Engineer: The target is the addiction module toxin RelE from Pseudomonadota.

Target sequence: MRVISKKPLREFWQRHPESRPMLEDWFRKASGLSAISFPALRQSFGSADYVDGFTLFDVGGNRYRIAAVVHYDKQRMYVRQVMTHAECDRNDWRKK

Starting antibody Fv: VH: QVQLQESGPGLVKPSQTLSLTCSFSGFSLTTGYYAVGWIRQPSGKGLEWLAYINYDDDKYYNPSLKSRLTISKDTSKNQVSLKITSVTAADTAVYFCARMRRGAYDYWGQGTLVTVSS VL: DIQMTQSTSSLSASVGDRVTITCRASQRLNYGAAWYQQKPGKAVKLLIYYANVLGSGVPSRFSGSGSGTDYTLTISSLQQEDFATYFCQQSDSIPFTFGQGTKLEIK

Modelled complex:
């Protein structure tokens, strides 16, 4: 699946250098994914969750979260935000 | 333990506004990606989704009923309310509130019957 | 709107039977179907979400499967408490629509 883009991951690990290996692994795994649905995606990302049109990924043993919009018909994944688990729990990433 | 309970008027006259309250316990609409929704079931018929309101105060309505529906929450009281304006006999149903998580309704109230009659 | 169709309105079975209930969406679902159990006098119970994930506290004799437009609920060995009405639901787009229901009755 085409991940758009790597920029939010780079910006996050510049602020959290310890996250880089885990986020690069996530990017590699997501880029190689060819799931046609969310249930199929969960076969590769077993802790992935769906929240109001967003897919939330756990990264680094629940230390980090990636929020993305997934277009299964186009095989594209748009990274909305990369955050710590604490930032995700505050729900700031959903800004209206 | 998660519990939800509906309360409503039982009987409403045509053209009036139907007001429903969902009181819940065991979770909060302030965190945790929860929502509370309303589903109705006319006698001997299927389920019809009406609306939901989430932890972030986003409101979603069935487009076929949107002009008549208003959903709101009072997080301090753990309550969600639904109003349906200009009711007709077609609005006679059992009304359920339910908690939504992961795109599914994991806990439901027992339902409250509302009859629209002259 | 996405229509969810349960072609069978009622089904007769005996305790111990393997029962399969089907549901068809009018278009491909990205998030799969959910399944619910409704009994008179009891709260509706979530059985399956994301097409194949078992809800909390749901017995392992229940399972879900399917992709695209076709989804199934299976009860591997029917118990007396499983006689109920079963609904499928989609949450891909509003309005979140339900199937018409399949009533499972004792033969």
């Amino acid at each position: 699946m085409r991940v758009i883009s790597k920029k939010p991951l780079r910006e996050f690990w510049q602020r959290h250098p310890e996250s880089r290996p885990m986020l690069e692994d996530w990017f590699r795994k997501a880029s190689g994914l060819s799931a046609i649905s969310f249930p199929a995606l969960r076969q590769s990302f077993g802790s992935a969750d769906y929240v109001d049109g967003f897919t939330l990924f756990d990264v680094g043993g629940n230390r980090y979260r990636i929020a993305a919009v997934v277009h299964y018909d186009k095989q594209r994944m748009y990274v909305r935000q990369v955050m710590t688990h604490a930032e995700c729990d505050r729900n700031d990433w959903r800004k209206k | 333990q998660v519990q939800l309970q509906e309360s409503g008027p039982g009987l409403v006259k045509p053209s009036q506004t139907l007001s429903l309250t969902c009181s819940f316990s065991g979770f909060s609409l302030t965190t945790g990606y929860y929502a509370v929704g309303w589903i109705r079931q006319p006698s001997g018929k299927g389920l019809e989704w009406l609306a939901y309101i989430n932890y972030d105060d986003d409101k979603y309505y069935n487009p076929s009923l949107k002009s008549r529906l208003t959903i709101s929450k009072d997080t301090s009281k753990n309550q969600v309310s639904l109003k349906i304006t200009s009711v007709t006999a077609a609005d006679t149903a059992v009304y359920f509130c339910a908690r939504m998580r992961r795109g599914a309704y994991d806990y439901w109230g027992q339902g409250t019957l509302v009859t629209v009659s002259s | 709107d996405i229509q969810m169709t349960q072609s069978t309105s009622s089904l007769s079975a005996s305790v111990g039977d393997r029962v399969t209930i089907t549901c068809r969406a009018s278009q491909r679902l990205n998030y799969g179907a959910a399944w619910y159990q409704q009994k008179p006098g009891k709260a509706v119970k979530l059985l399956i979400y994301y097409a194949n994930v078992l809800g909390s506290g749901v017995p392992s004799r229940f399972s879900g499967s399917g992709s695209g437009t076709d989804y199934t609920l299976t009860i591997s060995s029917l118990q007396q408490e499983d006689f109920a009405t079963y609904f499928c639901q989609q949450s891909d787009s509003i309005p979140f629509t339900f199937g018409q229901g399949t009533k499972l009755e004792i033969k």

Analyst: All structures and binding effects here are computed predictions, not experimental findings.

Engineer: With each chain numbered sequentially, the first mutant is heavy R102H with light Y31H and Y50A. Heavy R102 salt-bridges target D49, light Y31 rests against target F38, Y50 and Y72, and light Y50 contacts target F38, R42, D49 and Y50. True or false: this would favor binding.

Analyst: False; it is predicted to strongly disfavor binding. No reliable pose emerges, plausibly because a salt bridge and two large aromatic surfaces go at once.

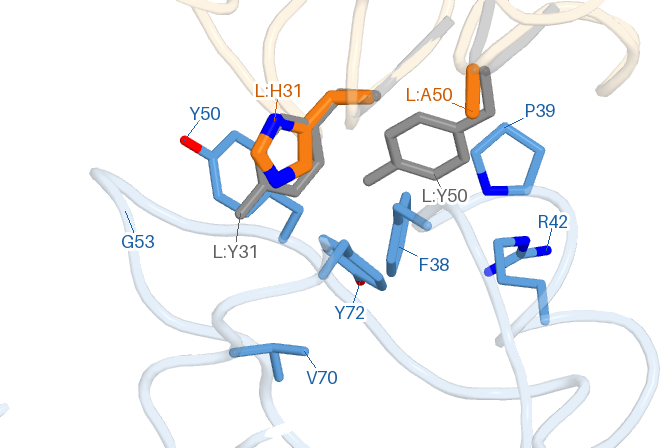
Light Y31H and Y50A near target F38, R42, Y50 and Y72, with old side chains gray, new ones orange and target residues blue. Only one of the repeated predictions is pictured each time, with dashes for its possible hydrogen bonds; the discussion ignores those that don't recur across predictions.

Engineer: Heavy N54 hydrogen-bonds to target D52, heavy Y55 contacts target N91 and R94, and heavy R101 salt-bridges target D49. How would you categorise heavy N54D, Y55W and R101E?

Analyst: Sharply affinity-reducing, by prediction. The pose is uncertain, but both new acids would probably face repulsion from target aspartates.

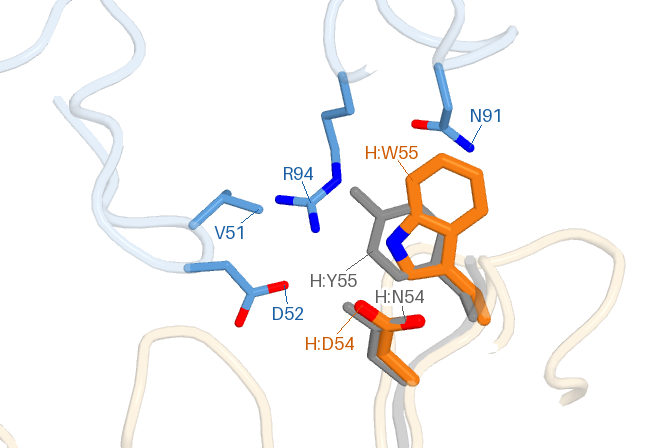
Heavy Y55W and N54D, overlaid on the earlier pose, near target D52, N91 and R94.

Engineer: Should heavy R102Q with light N30V and V53K be avoided? Heavy R102 pairs with target D49, light N30 touches target Y72 and bonds backbone to backbone with F38, and light V53 grazes target R42.

Analyst: Yes, predicted binding drops steeply, with no dependable pose. Glutamine cannot keep the salt bridge, and lysine may repel target R42.

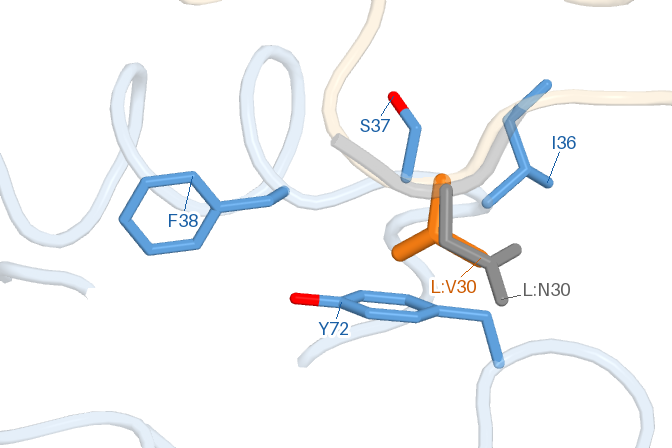
Light N30V, overlaid on the earlier pose, near target F38 and Y72.

Engineer: Heavy Y52 hydrogen-bonds to target D52, and light Y31 lies on the target's aromatic patch of F38, Y50 and Y72. Is heavy Y52R with light Y31E expected to enhance or reduce affinity?

Analyst: It is expected to reduce it greatly. The new contacts are unresolved, though burying glutamate among aromatic rings is likely costly.

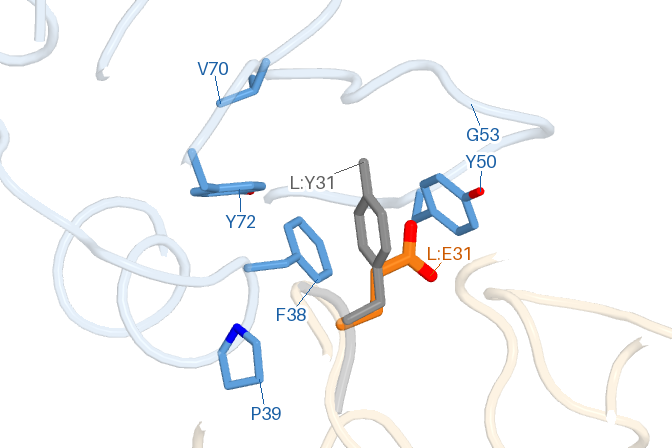
Light Y31E, overlaid on the earlier pose, near target F38, Y50 and Y72.

Engineer: Any binding benefit from heavy T31H and Y55F with light Y31I? Heavy T31 grazes target N91, heavy Y55 touches target N91 and hydrogen-bonds to R94, and light Y31 covers the aromatic patch.

Analyst: Yes, a predicted benefit, making this the current lead. Heavy H31 has no steady contact, heavy F55 keeps its packing without the hydrogen bond, and light I31 touches only target Y50. Heavy Y52 and light Y50 also lose hydrogen bonds, so the contacts don't explain the gain.

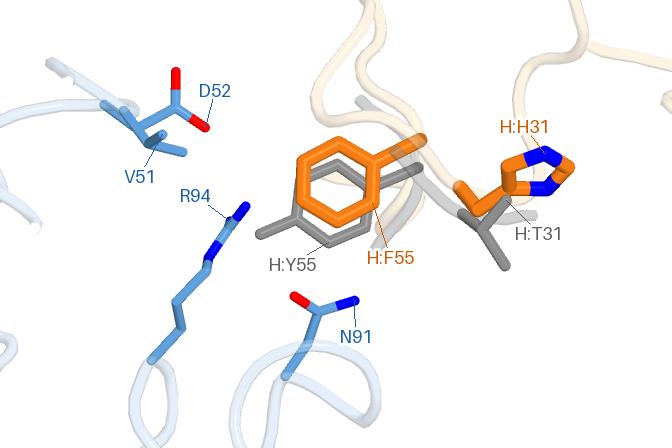
Heavy Y55F and T31H near target N91 and R94.

Engineer: Heavy Y33 nestles among target V51, L56, N91 and W93, and light A51 brushes target P39. True or false: relative to the current lead, heavy Y33V with light A51V would favor binding.

Analyst: False; modelled binding is far worse, with no trustworthy pose. Valine may be too short to replace the ring.

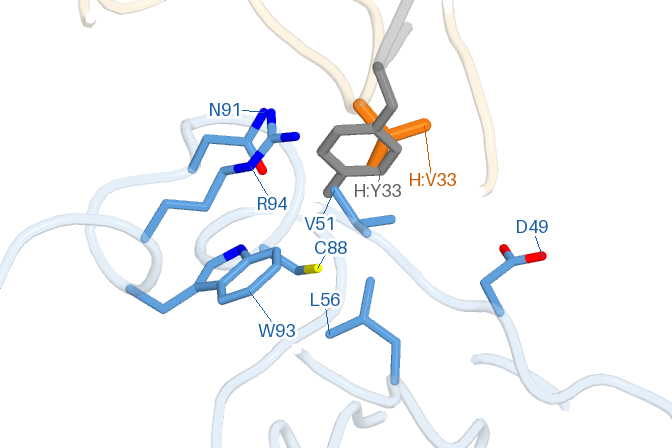
Heavy Y33V near target V51, L56, N91 and W93.

Engineer: Heavy N54 hydrogen-bonds to target D52, and light R28 to the backbone of target I36. How would you categorise heavy N54Q with light R28M?

Analyst: Strongly affinity-reducing in the predictions. The placement is unclear, but glutamine may overreach its partner, and methionine cannot donate arginine's hydrogen bond.

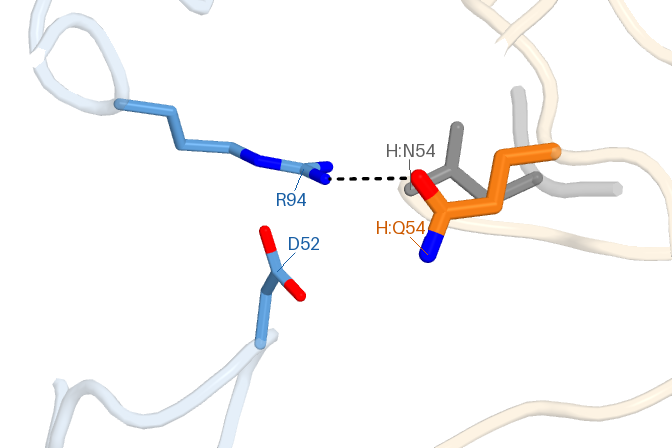
Heavy N54Q near target D52 and R94.

Engineer: Should the combination of heavy Y33F, Y52E and F55Y be avoided? Besides its packing, heavy Y33 hydrogen-bonds to target N91. Heavy Y52 now only grazes target D52, and heavy F55 leans on target N91 and R94.

Analyst: Yes, predicted binding drops. Heavy F33 keeps the packing but loses the bond, and heavy E52 finds no steady partner. Heavy Y55 and light Y50 regain hydrogen bonds to target R94 and D49, respectively. The missing hydroxyl, or an acid near target D52, may outweigh those gains.

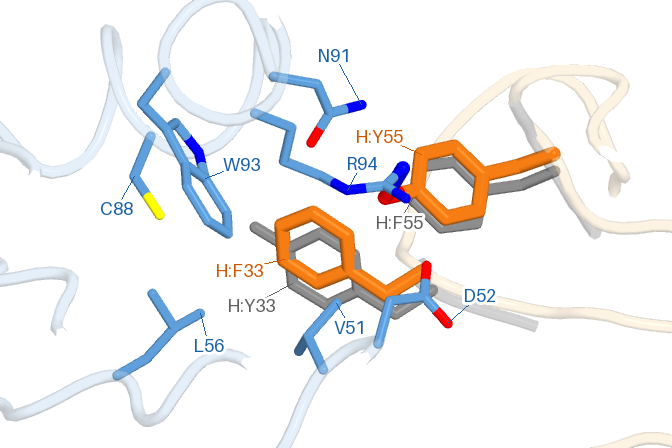
Heavy Y33F and F55Y near target V51, L56, N91, W93 and R94.

Engineer: Heavy N54 bonds to target D52, heavy F55 meets target N91 and R94, and light I31 touches target Y50. Are heavy N54D and F55D with light I31Y expected to enhance or reduce affinity?

Analyst: A large reduction is expected, and no pose is convincing. Two added acids near target D52 are plausible culprits.

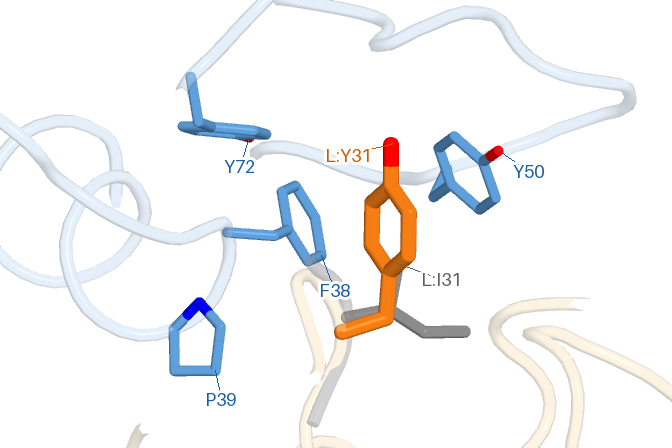
Light I31Y near target F38, Y50 and Y72.

Engineer: Any binding benefit from heavy Y34H and R101E with light N30I? Heavy Y34 has no steady target contact, heavy R101 pairs with target D49, and light N30 meets target F38 and Y72.

Analyst: None; the set is a major predicted liability. Without a reliable pose, charge reversal opposite target D49 is only a likely explanation.

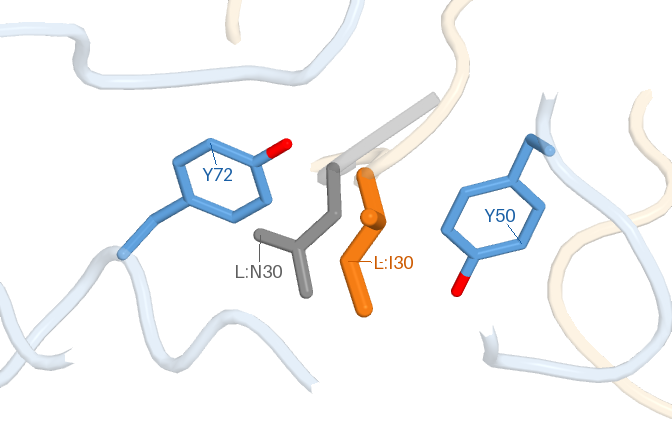
Light N30I near target Y50 and Y72.

Engineer: Heavy N54D and R101E replace partners of target D52 and D49. True or false: this pair alone would favor binding.

Analyst: False; computed binding is far poorer and the pose is unsettled. This supports the inference that acids suit this acidic strand badly, without separating the two mutations.

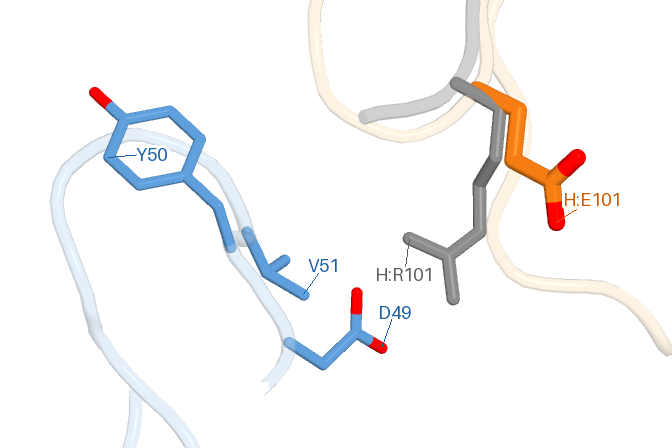
Heavy R101E, overlaid on the earlier pose, near target D49, Y50 and V51.

Engineer: Heavy F55 lies against target N91 and R94, and light I31 against target Y50. How would you categorise heavy F55W with light I31Y?

Analyst: Severely affinity-reducing, by prediction, with no clear pose. Both side chains grow, so either might disturb the fit in this setting.

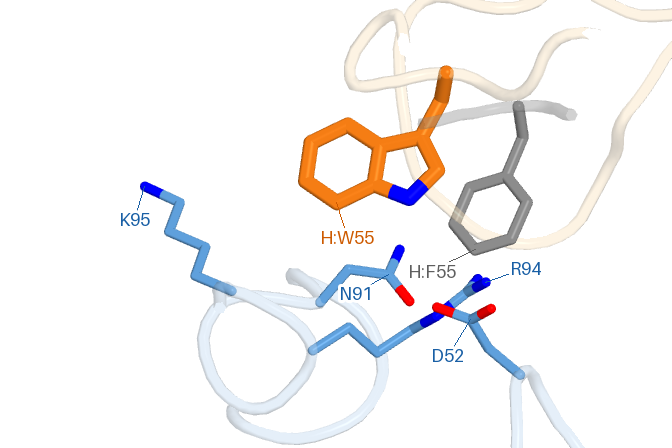
Heavy F55W near target D52, N91, R94 and K95.

Engineer: Neither heavy H31 nor heavy G32 steadily contacts the target. Should heavy H31T with G32M be avoided?

Analyst: No, it boosts predicted binding and becomes the current lead. Restored heavy T31 only brushes target N91, while heavy M32 settles against target L56, C88, N91, W93 and R94, with backbone hydrogen bonds to N91 and R94. Heavy Y33 gives up target L56 and W93 but bonds to D89. Heavy Y52 regains its bond to target D52, and heavy D56 loses its salt bridge with target R94. Methionine probably fills space that glycine cannot, though neither mutation is isolated.

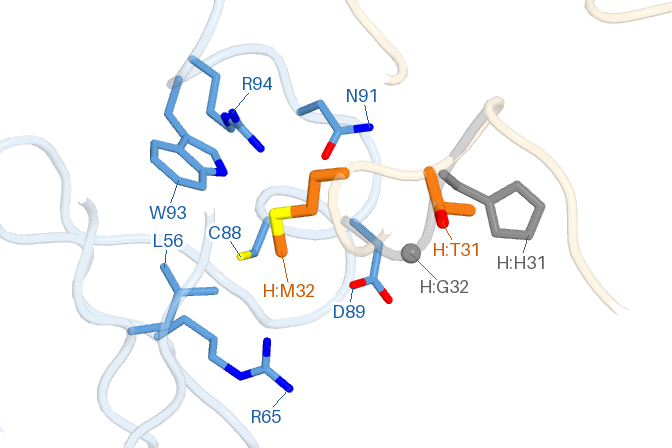
Heavy G32M and H31T, with the old binder overlaid on the new pose, near target L56, C88, N91, W93 and R94.

Engineer: Heavy F55 contacts target N91 and R94, heavy G103 grazes target Y50, and light N30 meets target F38 and Y72. Are heavy F55W and G103K with light N30I expected to enhance or reduce affinity?

Analyst: They are expected to reduce it greatly. Heavy W55 retains only target R94, and heavy K103 scarcely reaches target Y50. Light I30 keeps the old contacts and adds target Y50. Heavy M32 cedes target L56 and W93 to heavy Y33 and loses its bond to target N91, suggesting that tryptophan's bulk unseats the methionine.

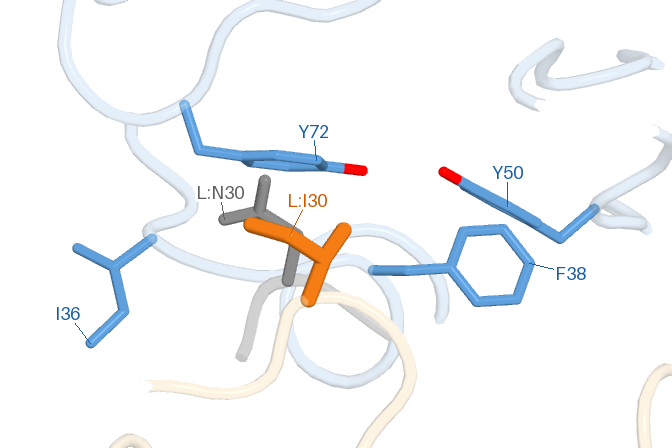
Light N30I near target I36, F38, Y50 and Y72.

Engineer: Any binding benefit from heavy F55W with light I31Y now that heavy M32 is present? Heavy F55 still touches target N91 and R94, and light I31 target Y50.

Analyst: None; it remains a serious predicted liability, without a dependable pose. Every mutant carrying heavy W55 fares far worse, which casts suspicion on the larger ring.

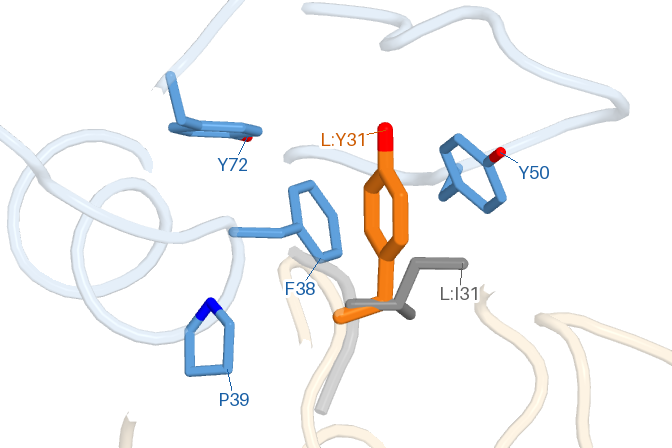
Light I31Y near target F38, P39, Y50 and Y72.

Engineer: Heavy G103 skims target Y50, light N30 contacts target F38 and Y72, and light I31 rests on target Y50. True or false: heavy G103K with light N30I and I31Y would favor binding over the current lead.

Analyst: True, predicted binding improves, and all three are kept. Heavy K103 lies against target Y50, light I30 preserves both old contacts, and light Y31 spans target F38 and Y50. Heavy M32 trades target L56 for V51, and both it and heavy Y52 lose a hydrogen bond. Fuller coverage of the aromatic patch may explain the gain. Each mutation also appears in poor mutants alongside heavy F55W, further implicating tryptophan.

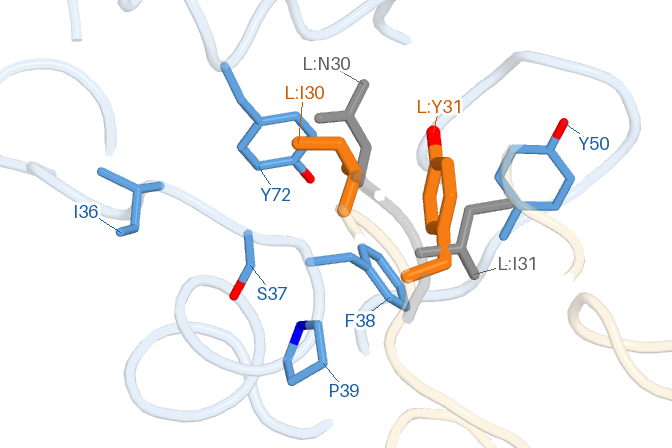
Light N30I and I31Y near target F38, Y50 and Y72.

Engineer: Which design is best overall?

Analyst: That last mutant, with a confidently modelled interface and far better predicted binding than the start. Its net mutations are heavy G32M, Y55F and G103K, and light N30I.

Final sequence: VH: QVQLQESGPGLVKPSQTLSLTCSFSGFSLTTMYYAVGWIRQPSGKGLEWLAYINFDDDKYYNPSLKSRLTISKDTSKNQVSLKITSVTAADTAVYFCARMRRKAYDYWGQGTLVTVSS VL: DIQMTQSTSSLSASVGDRVTITCRASQRLIYGAAWYQQKPGKAVKLLIYYANVLGSGVPSRFSGSGSGTDYTLTISSLQQEDFATYFCQQSDSIPFTFGQGTKLEIK

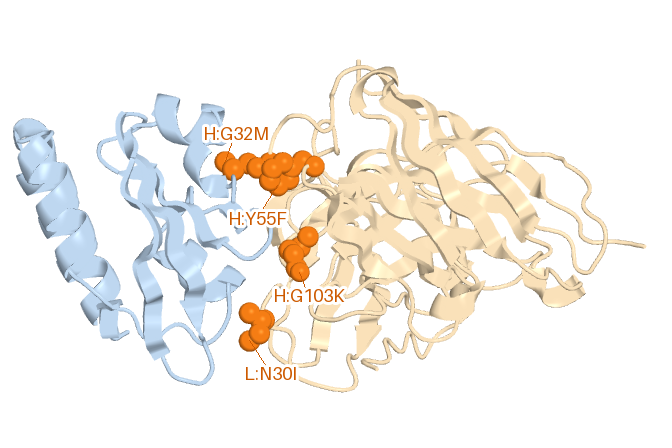
The whole final complex, with the target pale blue, the binder pale orange and side chains that differ from the start as orange spheres.

Engineer: What does this target want from a binder?

Analyst: The predictions favor arginines at heavy 101 and 102 for target D49, and a short, neutral hydrogen-bond donor, asparagine, at heavy 54 for target D52. Around target V51 and C88 to R94, they favor flexible, hydrophobic methionine at heavy 32, phenylalanine at heavy 55, and tyrosine at heavy 33, which ends up bonding to target R65 and D89. The aromatic patch suits tyrosines at light 31 and 50, flanked by light I30 and heavy K103, while light R28 holds the nearby target backbone.

They disfavor acids facing target D49 or D52, tryptophan at heavy 55, and stripping hydrophobic bulk from heavy 33 or the light tyrosines. Because the mutations come in groups, each single-position preference remains an inference.